# Fitting a nanobody to a hydrophobic patch bordered by aspartates

How do you cover an exposed tryptophan and its hydrophobic neighbours when aspartates sit right beside them? A binder has to bury the greasy surface while accommodating carboxylates that are costly to strip of water. That is the problem at this site on a GIY-YIG domain-containing protein from a Dehalococcoidia bacterium. Nothing here is measured at the bench: all structures and effects on binding are a model's predictions.

Target sequence: MAKLRDTWLYELKDSNRIVYLGISNDPDDRVIQHRNAGKRFTHANVKSVALTRESAERREKEEIQRYQRQHGGRSPKYNRAKTY

Starting nanobody: QVQLVETGGGSVQAGDSLTLSCAASERISSIKALGWYRQVPGKEREPVAALFGSGLLKNYADSVEGRFTISRDNAKNTMYLRMSSLKPEDTAVYYCAAYVRLRSGSDLIYWGQGTQVTVSS

Computed backbone of the complex, before any changes:
């Protein structure tokens, strides 16, 4: 392996609903950070093997776009930007 | 440096159970993830299961979900893969892996030497 693979795709779920899609080199710690920030979810899943950062970024975009296609263009609850 | 030693491989019949062990040479606060991979001749090495540092997050390949269980003994720096309802398709060399952050800030992956699992029909 020439490039370091240290980044994972993960999701936060509230029951069966995906509420966040993201990438991290430490998903365990990142889930704790989301909890401490007050985000509500019942559990998390890691959705990929270890990827290079570049591959994980592409995969994250693809999975958010897939979600949007299935949900009328909306992003998962906690992936939504605020614009004011 | 982390050294990983796999044990528990062998030959079994379809439907049997087998438990693999992966002992790490030291307790490591810098481990981000531990995992099992397998490789069949002529195919890419594929992920089987992963366990993240706290033990709260796990990941399984679809082909083994419900049949395999990854776990860890916190006191012994040992990770396990309990494999039940084994199928001939599970025949492979199984590798344990550790994703580690070094003192330098660099990340590395360490691999064990591999242990053969053979499942006969």
């Amino acid at each position: 392996m020439a490039k370091l693979r240290d980044t994972w795709l993960y999701e936060l779920k509230d029951s069966n609903r995906i509420v966040y899609l993201g990438i991290s080199n430490d998903p365990d710690d990142r889930v704790i950070q989301h909890r401490n920030a007050g985000k509500r979810f019942t559990h998390a899943n890691v959705k990929s093997v270890a990827l290079t950062r570049e591959s994980a970024e592409r995969r994250e975009k693809e999975e958010i776009q897939r979600y949007q296609r299935q949900h009328g263009g909306r992003s998962p609850k906690y992936n939504r930007a605020k614009t004011y | 440096q982390v050294q990983l030693v796999e044990t528990g491989g062998g030959s079994v019949q379809a439907g049997d159970s087998l438990t693999l062990s992966c002992a790490a040479s030291e307790r490591i606060s810098s481990i981000k993830a531990l995992g099992w991979y397998r490789q069949v001749p002529g195919k890419e090495r594929e992920p089987v299961a992963a366990l993240f540092g706290s033990g709260l997050l796990k990941n399984y390949a679809d082909s083994v979900e419900g049949r395999f269980t990854i776990s860890r003994d916190n006191a012994k720096n040992t990770m396990y893969l309990r494999m039940s309802s084994l199928k001939p398709e599970d025949t492979a060399v199984y590798y344990c892996a550790a994703y580690v952050r070094l003192r330098s800030g660099s990340d590395l992956i360490y691999w064990g030497q591999g242990t053969q699992v053979t499942v006969s029909s």

Numbering runs sequentially along each chain, with no antibody scheme. Each variant is made from, and compared with, the best design so far, which I call the incumbent.

## The starting footprint of CDR2 and CDR3

L57N changes a CDR2 leucine that lies against target Pro27, Asp28, Ala44 and Val46. The result is a large predicted loss. The model cannot place this variant with confidence, plausibly because a polar amide is a poor cover for a mostly hydrophobic surface.

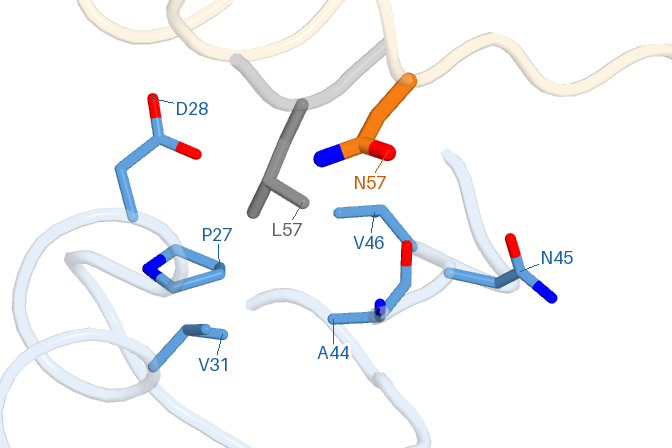
L57N near target Pro27, Asp28, Ala44 and Val46, with the old side chain gray, the new one orange and target residues blue. Each close-up shows one of several predicted models, with close polar atoms joined by dashes; some don't hold up in repeat predictions, and the text doesn't count them.

R103S replaces a CDR3 arginine that has no consistent contact with the target. Predicted affinity is essentially unchanged. Serine finds no partner either, and the starting design remains the incumbent.

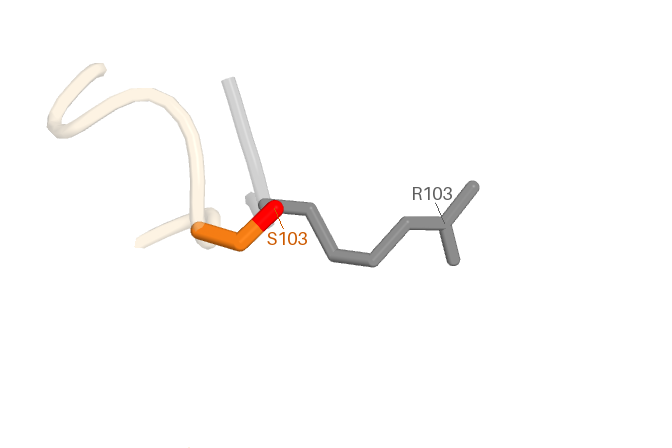
R103S, with the old binder overlaid on the new pose and no target residue close enough to draw.

F52Y adds a hydroxyl to the CDR2 ring that nestles against target Trp8, Pro27 and Val46. The variant is predicted to bind much more weakly. No reliable pose emerges, but one inference is that the hydroxyl lacks room or a hydrogen-bond partner among these hydrophobic groups.

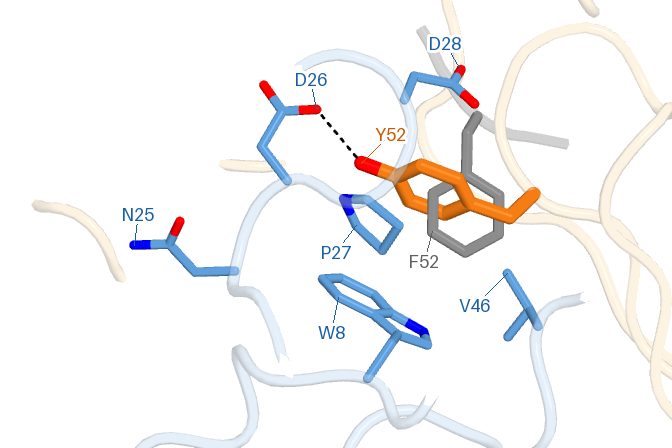
F52Y beside target Trp8, Pro27 and Val46.

In CDR3, Y99P replaces a tyrosine resting on target Trp8 and Ala50. Predicted affinity falls sharply, and the binding geometry becomes uncertain. Proline removes the aromatic surface and constrains the backbone, and either change could be responsible.

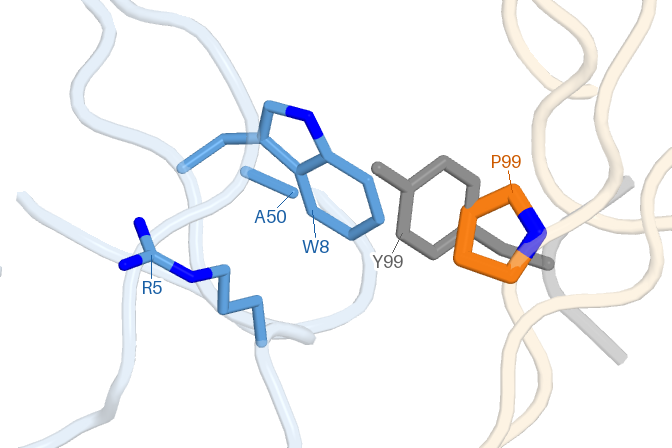
Y99P overlaid on the earlier design's pose, with target Arg5, Trp8 and Ala50.

## Around target Asp6 and Trp8

Binder Asp107, in CDR3, touches target Leu4 and sits close to the like charge of target Asp6. With D107T, the modelled interface improves, and this variant becomes the incumbent. Threonine contacts Asp6 and hydrogen-bonds to it, so relief of charge repulsion is a likely cause. Meanwhile, target Trp8 trades its packing against binder Ala33 for binder Ala50.

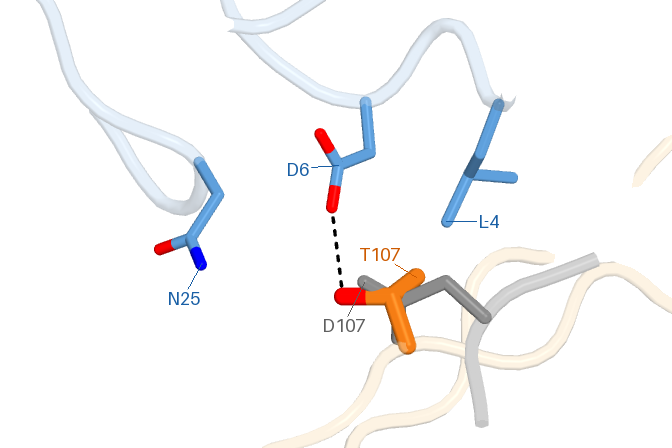
D107T with target Leu4, Asp6 and Asn25.

A33V enlarges a CDR1 alanine that now only grazes target Trp8. Predicted affinity rises, and the edit is carried forward. Valine sits against the indole, probably filling space that alanine leaves open. Binder Tyr99 also gains a hydrogen bond to the backbone of target Arg5, which may contribute.

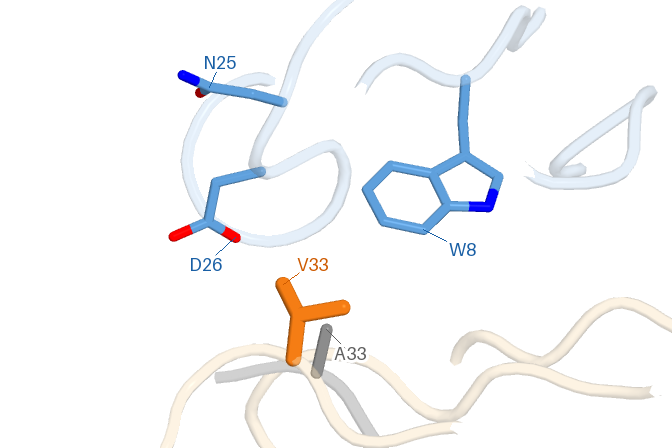
A33V with target Trp8, Asn25 and Asp26.

S104D puts a charge on a CDR3 position with no lasting target contact. By the model, binding is about as likely as before, so Ser104 stays. The aspartate also makes no steady contact, presumably lying too far from the target's acids to matter.

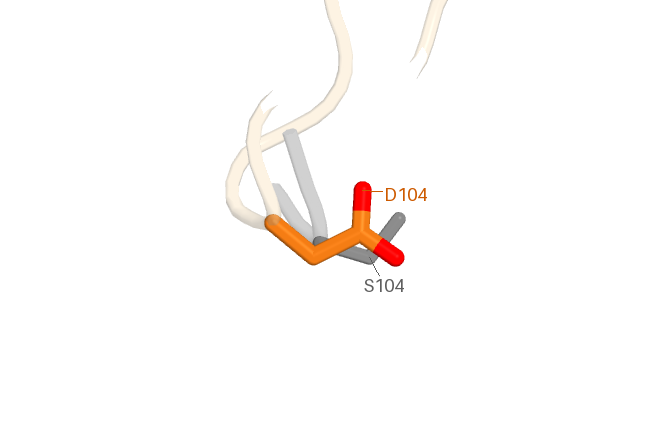
S104D, with no target residue within drawing distance.

## The hydrophobic patch and its CDR3 border

L57I moves the branch point of the binder leucine that spans target Pro27, Asp28, Ala44 and Val46. This is a predicted loss. Isoleucine keeps Asp28 and Val46 but misses Pro27 and Ala44, and binder Asn59 comes away from target Ser48. Together with L57N, this suggests that the position needs leucine's shape as well as its hydrophobicity.

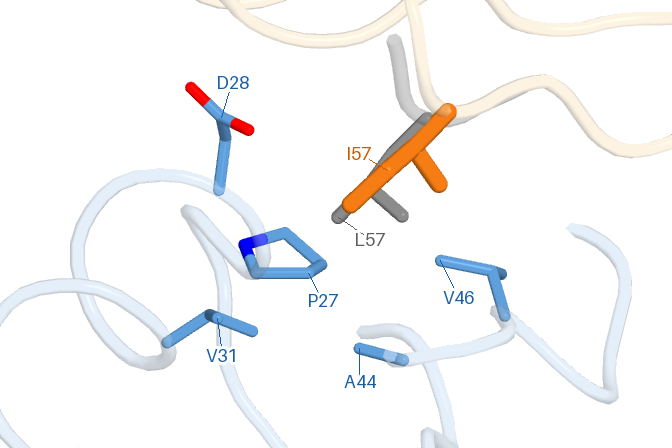
L57I among target Pro27, Asp28, Ala44 and Val46.

Y99F removes the hydroxyl from binder Tyr99, which hydrogen-bonds to the backbone of target Arg5 and leans on target Asp6 and Trp8. The modelled interface deteriorates. Phenylalanine preserves the ring contacts, pointing to the missing hydrogen bond as the cause, although binder Asn59 again loses target Ser48.

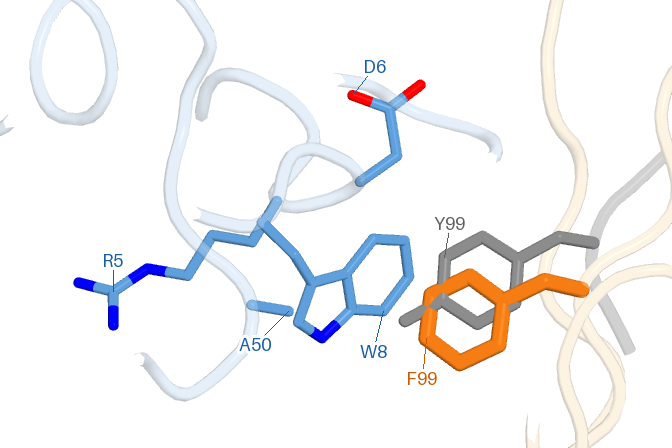
Y99F with target Arg5, Asp6, Trp8 and Ala50.

Next door, V100T makes a CDR3 valine more polar at a position that does not steadily engage the target. Predicted affinity holds level. The similarly shaped threonine stays unengaged too, and the incumbent keeps its valine.

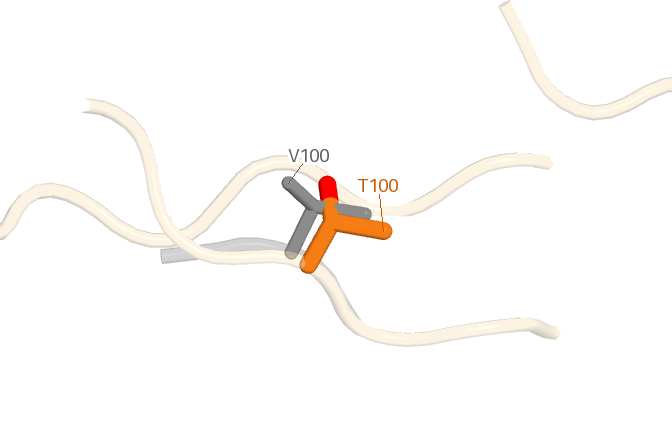
V100T, with no target residue near enough to show.

T107E replaces the binder threonine that touches and hydrogen-bonds to target Asp6. The variant is less likely to bind, by the model. Glutamate reaches target Asn25 for a hydrogen bond, and binder Lys32 gains one to that residue's backbone. However, a negative charge is back beside Asp6, and it apparently outweighs both.

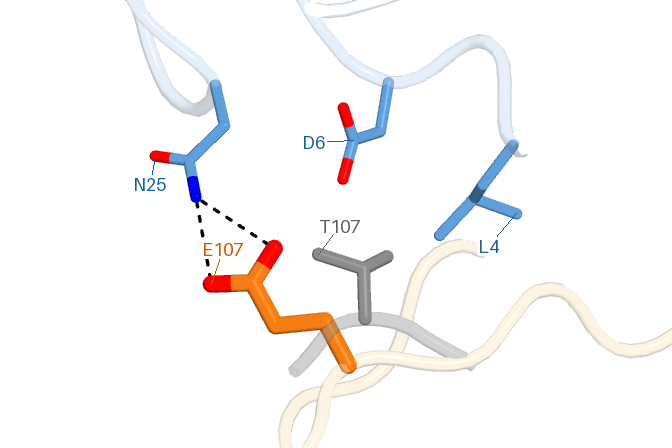
T107E with target Leu4, Asp6 and Asn25.

## The acidic rim at target Asp26 and Asp28

G53A adds a methyl group to a CDR2 glycine that scarcely meets target Asp28. A predicted gain makes this the new incumbent. The backbone of Ala53 hydrogen-bonds to Asp28, while binder Asn59 loses its hydrogen bonds to the backbone of target Val46 and Val49. Alanine is less flexible than glycine and may hold the loop in a shape that suits the carboxylate.

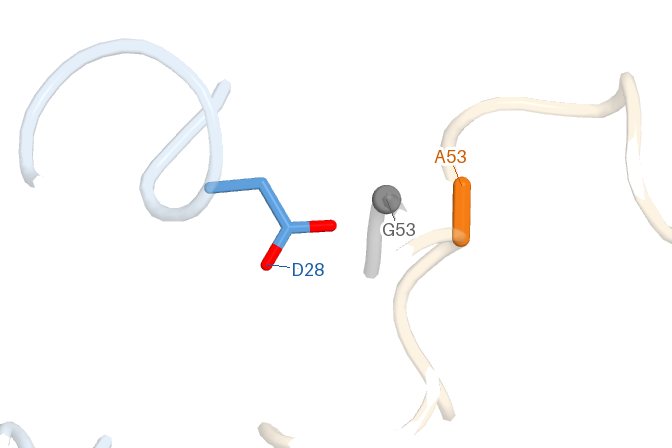
G53A beside target Asp28.

A53S adds a hydroxyl to that alanine, whose contact with target Asp28 runs through its backbone. Predicted affinity falls. The backbone bond survives, and contacts even appear between binder Ala50 and target Trp8, binder Ser54 and target Asp28, and binder Asn59 and the backbone of target Val46. These contacts do not explain the loss.

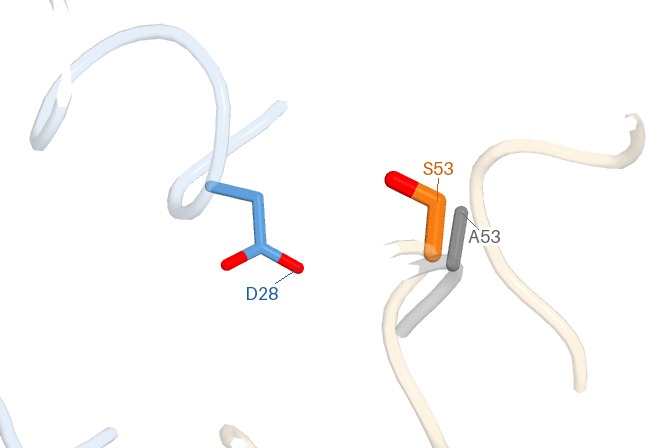
A53S beside target Asp28.

In CDR1, K32L replaces a lysine that forms a salt bridge with target Asp26. The variant is predicted to bind about as tightly, and Lys32 stays. Leucine rests against Asp26, and binder Asn59 recovers its bonds to the backbone of target Val46 and Val49. Either these compensate, or the salt bridge is worth little, as is common near solvent.

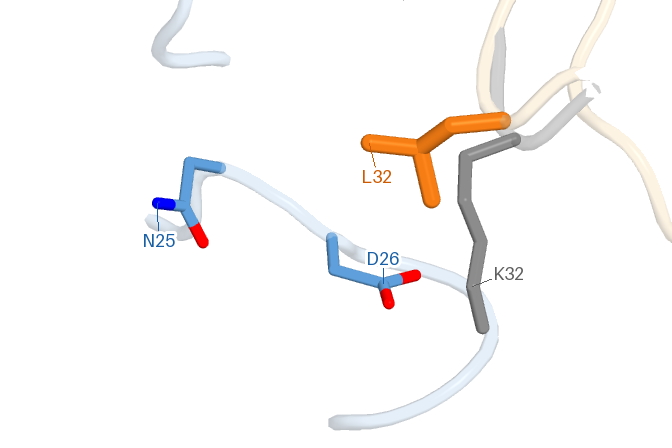
K32L with target Asn25 and Asp26.

R101D reverses the charge of a CDR3 arginine that hydrogen-bonds to target Asn25. There is no clear predicted gain or loss, so the incumbent stands. Yet Asp101 lies near target Asp26, binder Lys32 swaps its salt bridge for contact with Asp26 and a bond to the Asn25 backbone, and binder Thr107 loses hold of target Asp6. This tolerance hints that D107T helps more by removing a charge than by adding a hydrogen bond.

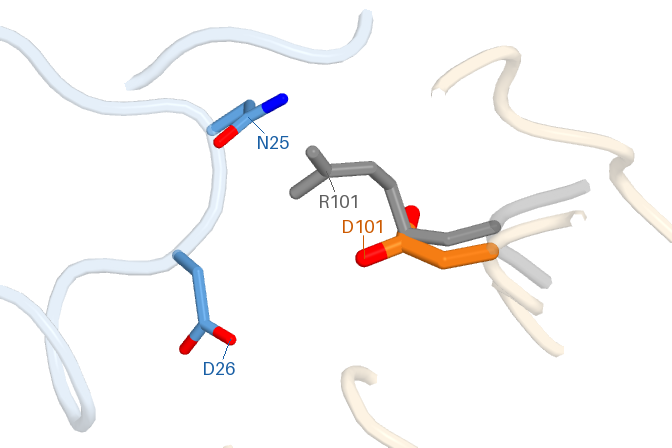
R101D with target Asn25 and Asp26.

A53W puts a bulky indole on the CDR2 position whose backbone bonds to target Asp28. Predicted affinity barely moves, and alanine is retained. Tryptophan keeps that bond, adds one to target Asp26 and lies against target Asp28 and Ile32. Binder Ser54 also settles against Asp28, while binder Arg101 loses target Asn25. There seems to be ample room here, so size is unlikely to explain the serine result.

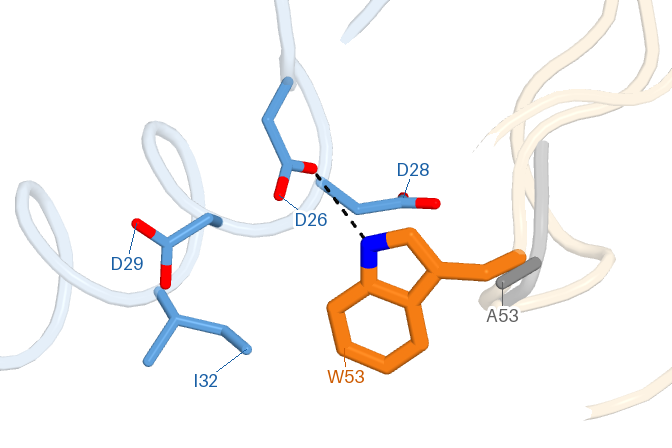
A53W with target Asp26, Asp28, Asp29 and Ile32.

S54V replaces a CDR2 serine that hydrogen-bonds to target Asp28 through both backbone and hydroxyl. The modelled interface deteriorates severely. Valine keeps the backbone bond and touches target Asp28 and Ile32, but the hydroxyl bond is gone. Among other shifts, binder Gly55 takes over from Ala53 in bonding to Asp28. The likely penalty is covering a carboxylate with hydrocarbon while removing one of its donors.

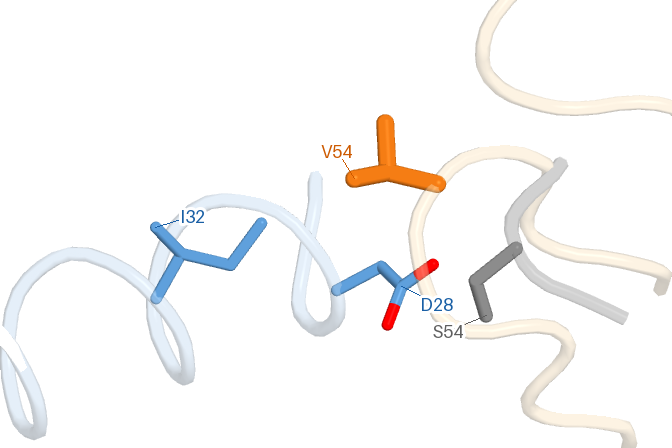
S54V with target Asp28 and Ile32.

## The aromatic rings around target Trp8

F52L substitutes an aliphatic side chain for the binder ring that contacts target Trp8, Pro27 and Val46. The variant is far less likely to bind, by the model, which finds no dependable placement for it. Since tyrosine also fares badly, the site appears to need a flat ring without a polar tip.

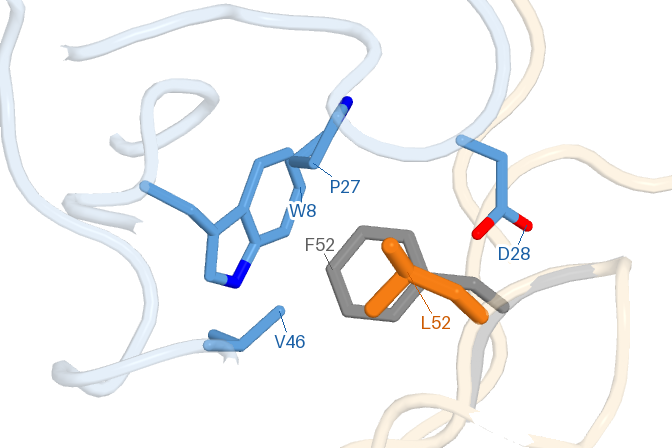
F52L among target Trp8, Pro27, Asp28 and Val46.

Y99F returns, now in the incumbent carrying Ala53, where Tyr99 still bonds to the backbone of target Arg5 and contacts target Asp6 and Trp8. Once more, the variant is predicted to bind more weakly. The ring contacts persist, binder Asn59 regains its bonds to the backbone of target Val46 and Val49, and binder Thr107 reaches target Leu4. A loss in both backgrounds strengthens the case that the hydroxyl matters.

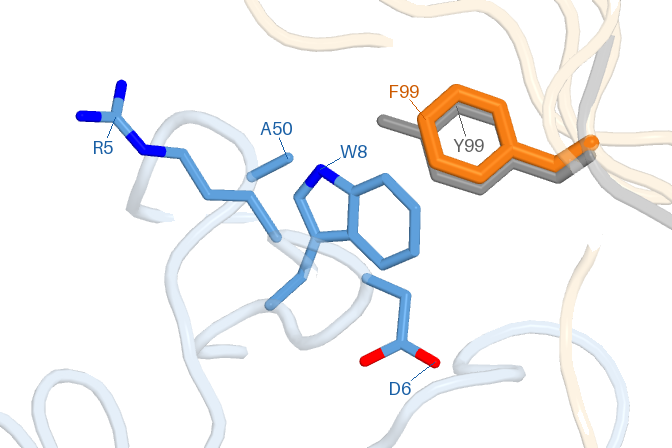
Y99F in the Ala53 background, with target Arg5, Asp6, Trp8 and Ala50.

## The whole interface

The best design carries A33V, G53A and D107T. It is predicted to bind much more tightly than the starting nanobody, and its interface is modelled with confidence.

Final sequence: QVQLVETGGGSVQAGDSLTLSCAASERISSIKVLGWYRQVPGKEREPVAALFASGLLKNYADSVEGRFTISRDNAKNTMYLRMSSLKPEDTAVYYCAAYVRLRSGSTLIYWGQGTQVTVSS

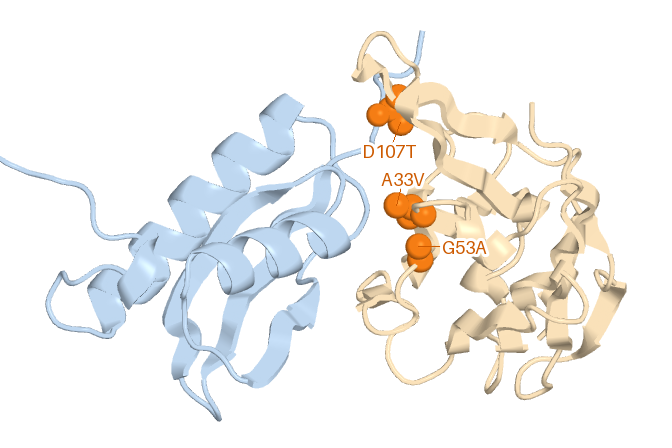
The final complex, with the target pale blue, the binder pale orange and the side chains changed by A33V, G53A and D107T as orange spheres.

The predictions favor a closely fitted hydrophobic centre: binder Phe52 against target Trp8, Pro27 and Val46, binder Leu57 reaching target Pro27 and Ala44, and binder Val33 against Trp8. Around it they favor neutral hydrogen-bond donors, especially binder Ser54 for target Asp28 and binder Tyr99 for the backbone of target Arg5. Threonine suits binder position 107, and alanine is enough at 53, where tryptophan adds no predicted benefit.

By the model, the things to avoid in the binder are an acid at 107, serine or glycine at 53, loss of the hydroxyl at 54 or 99, and even the conservative swaps tried at 52 and 57. Binder positions 32, 100, 101, 103 and 104 each tolerate the one edit tried, so they look like the places with the most freedom.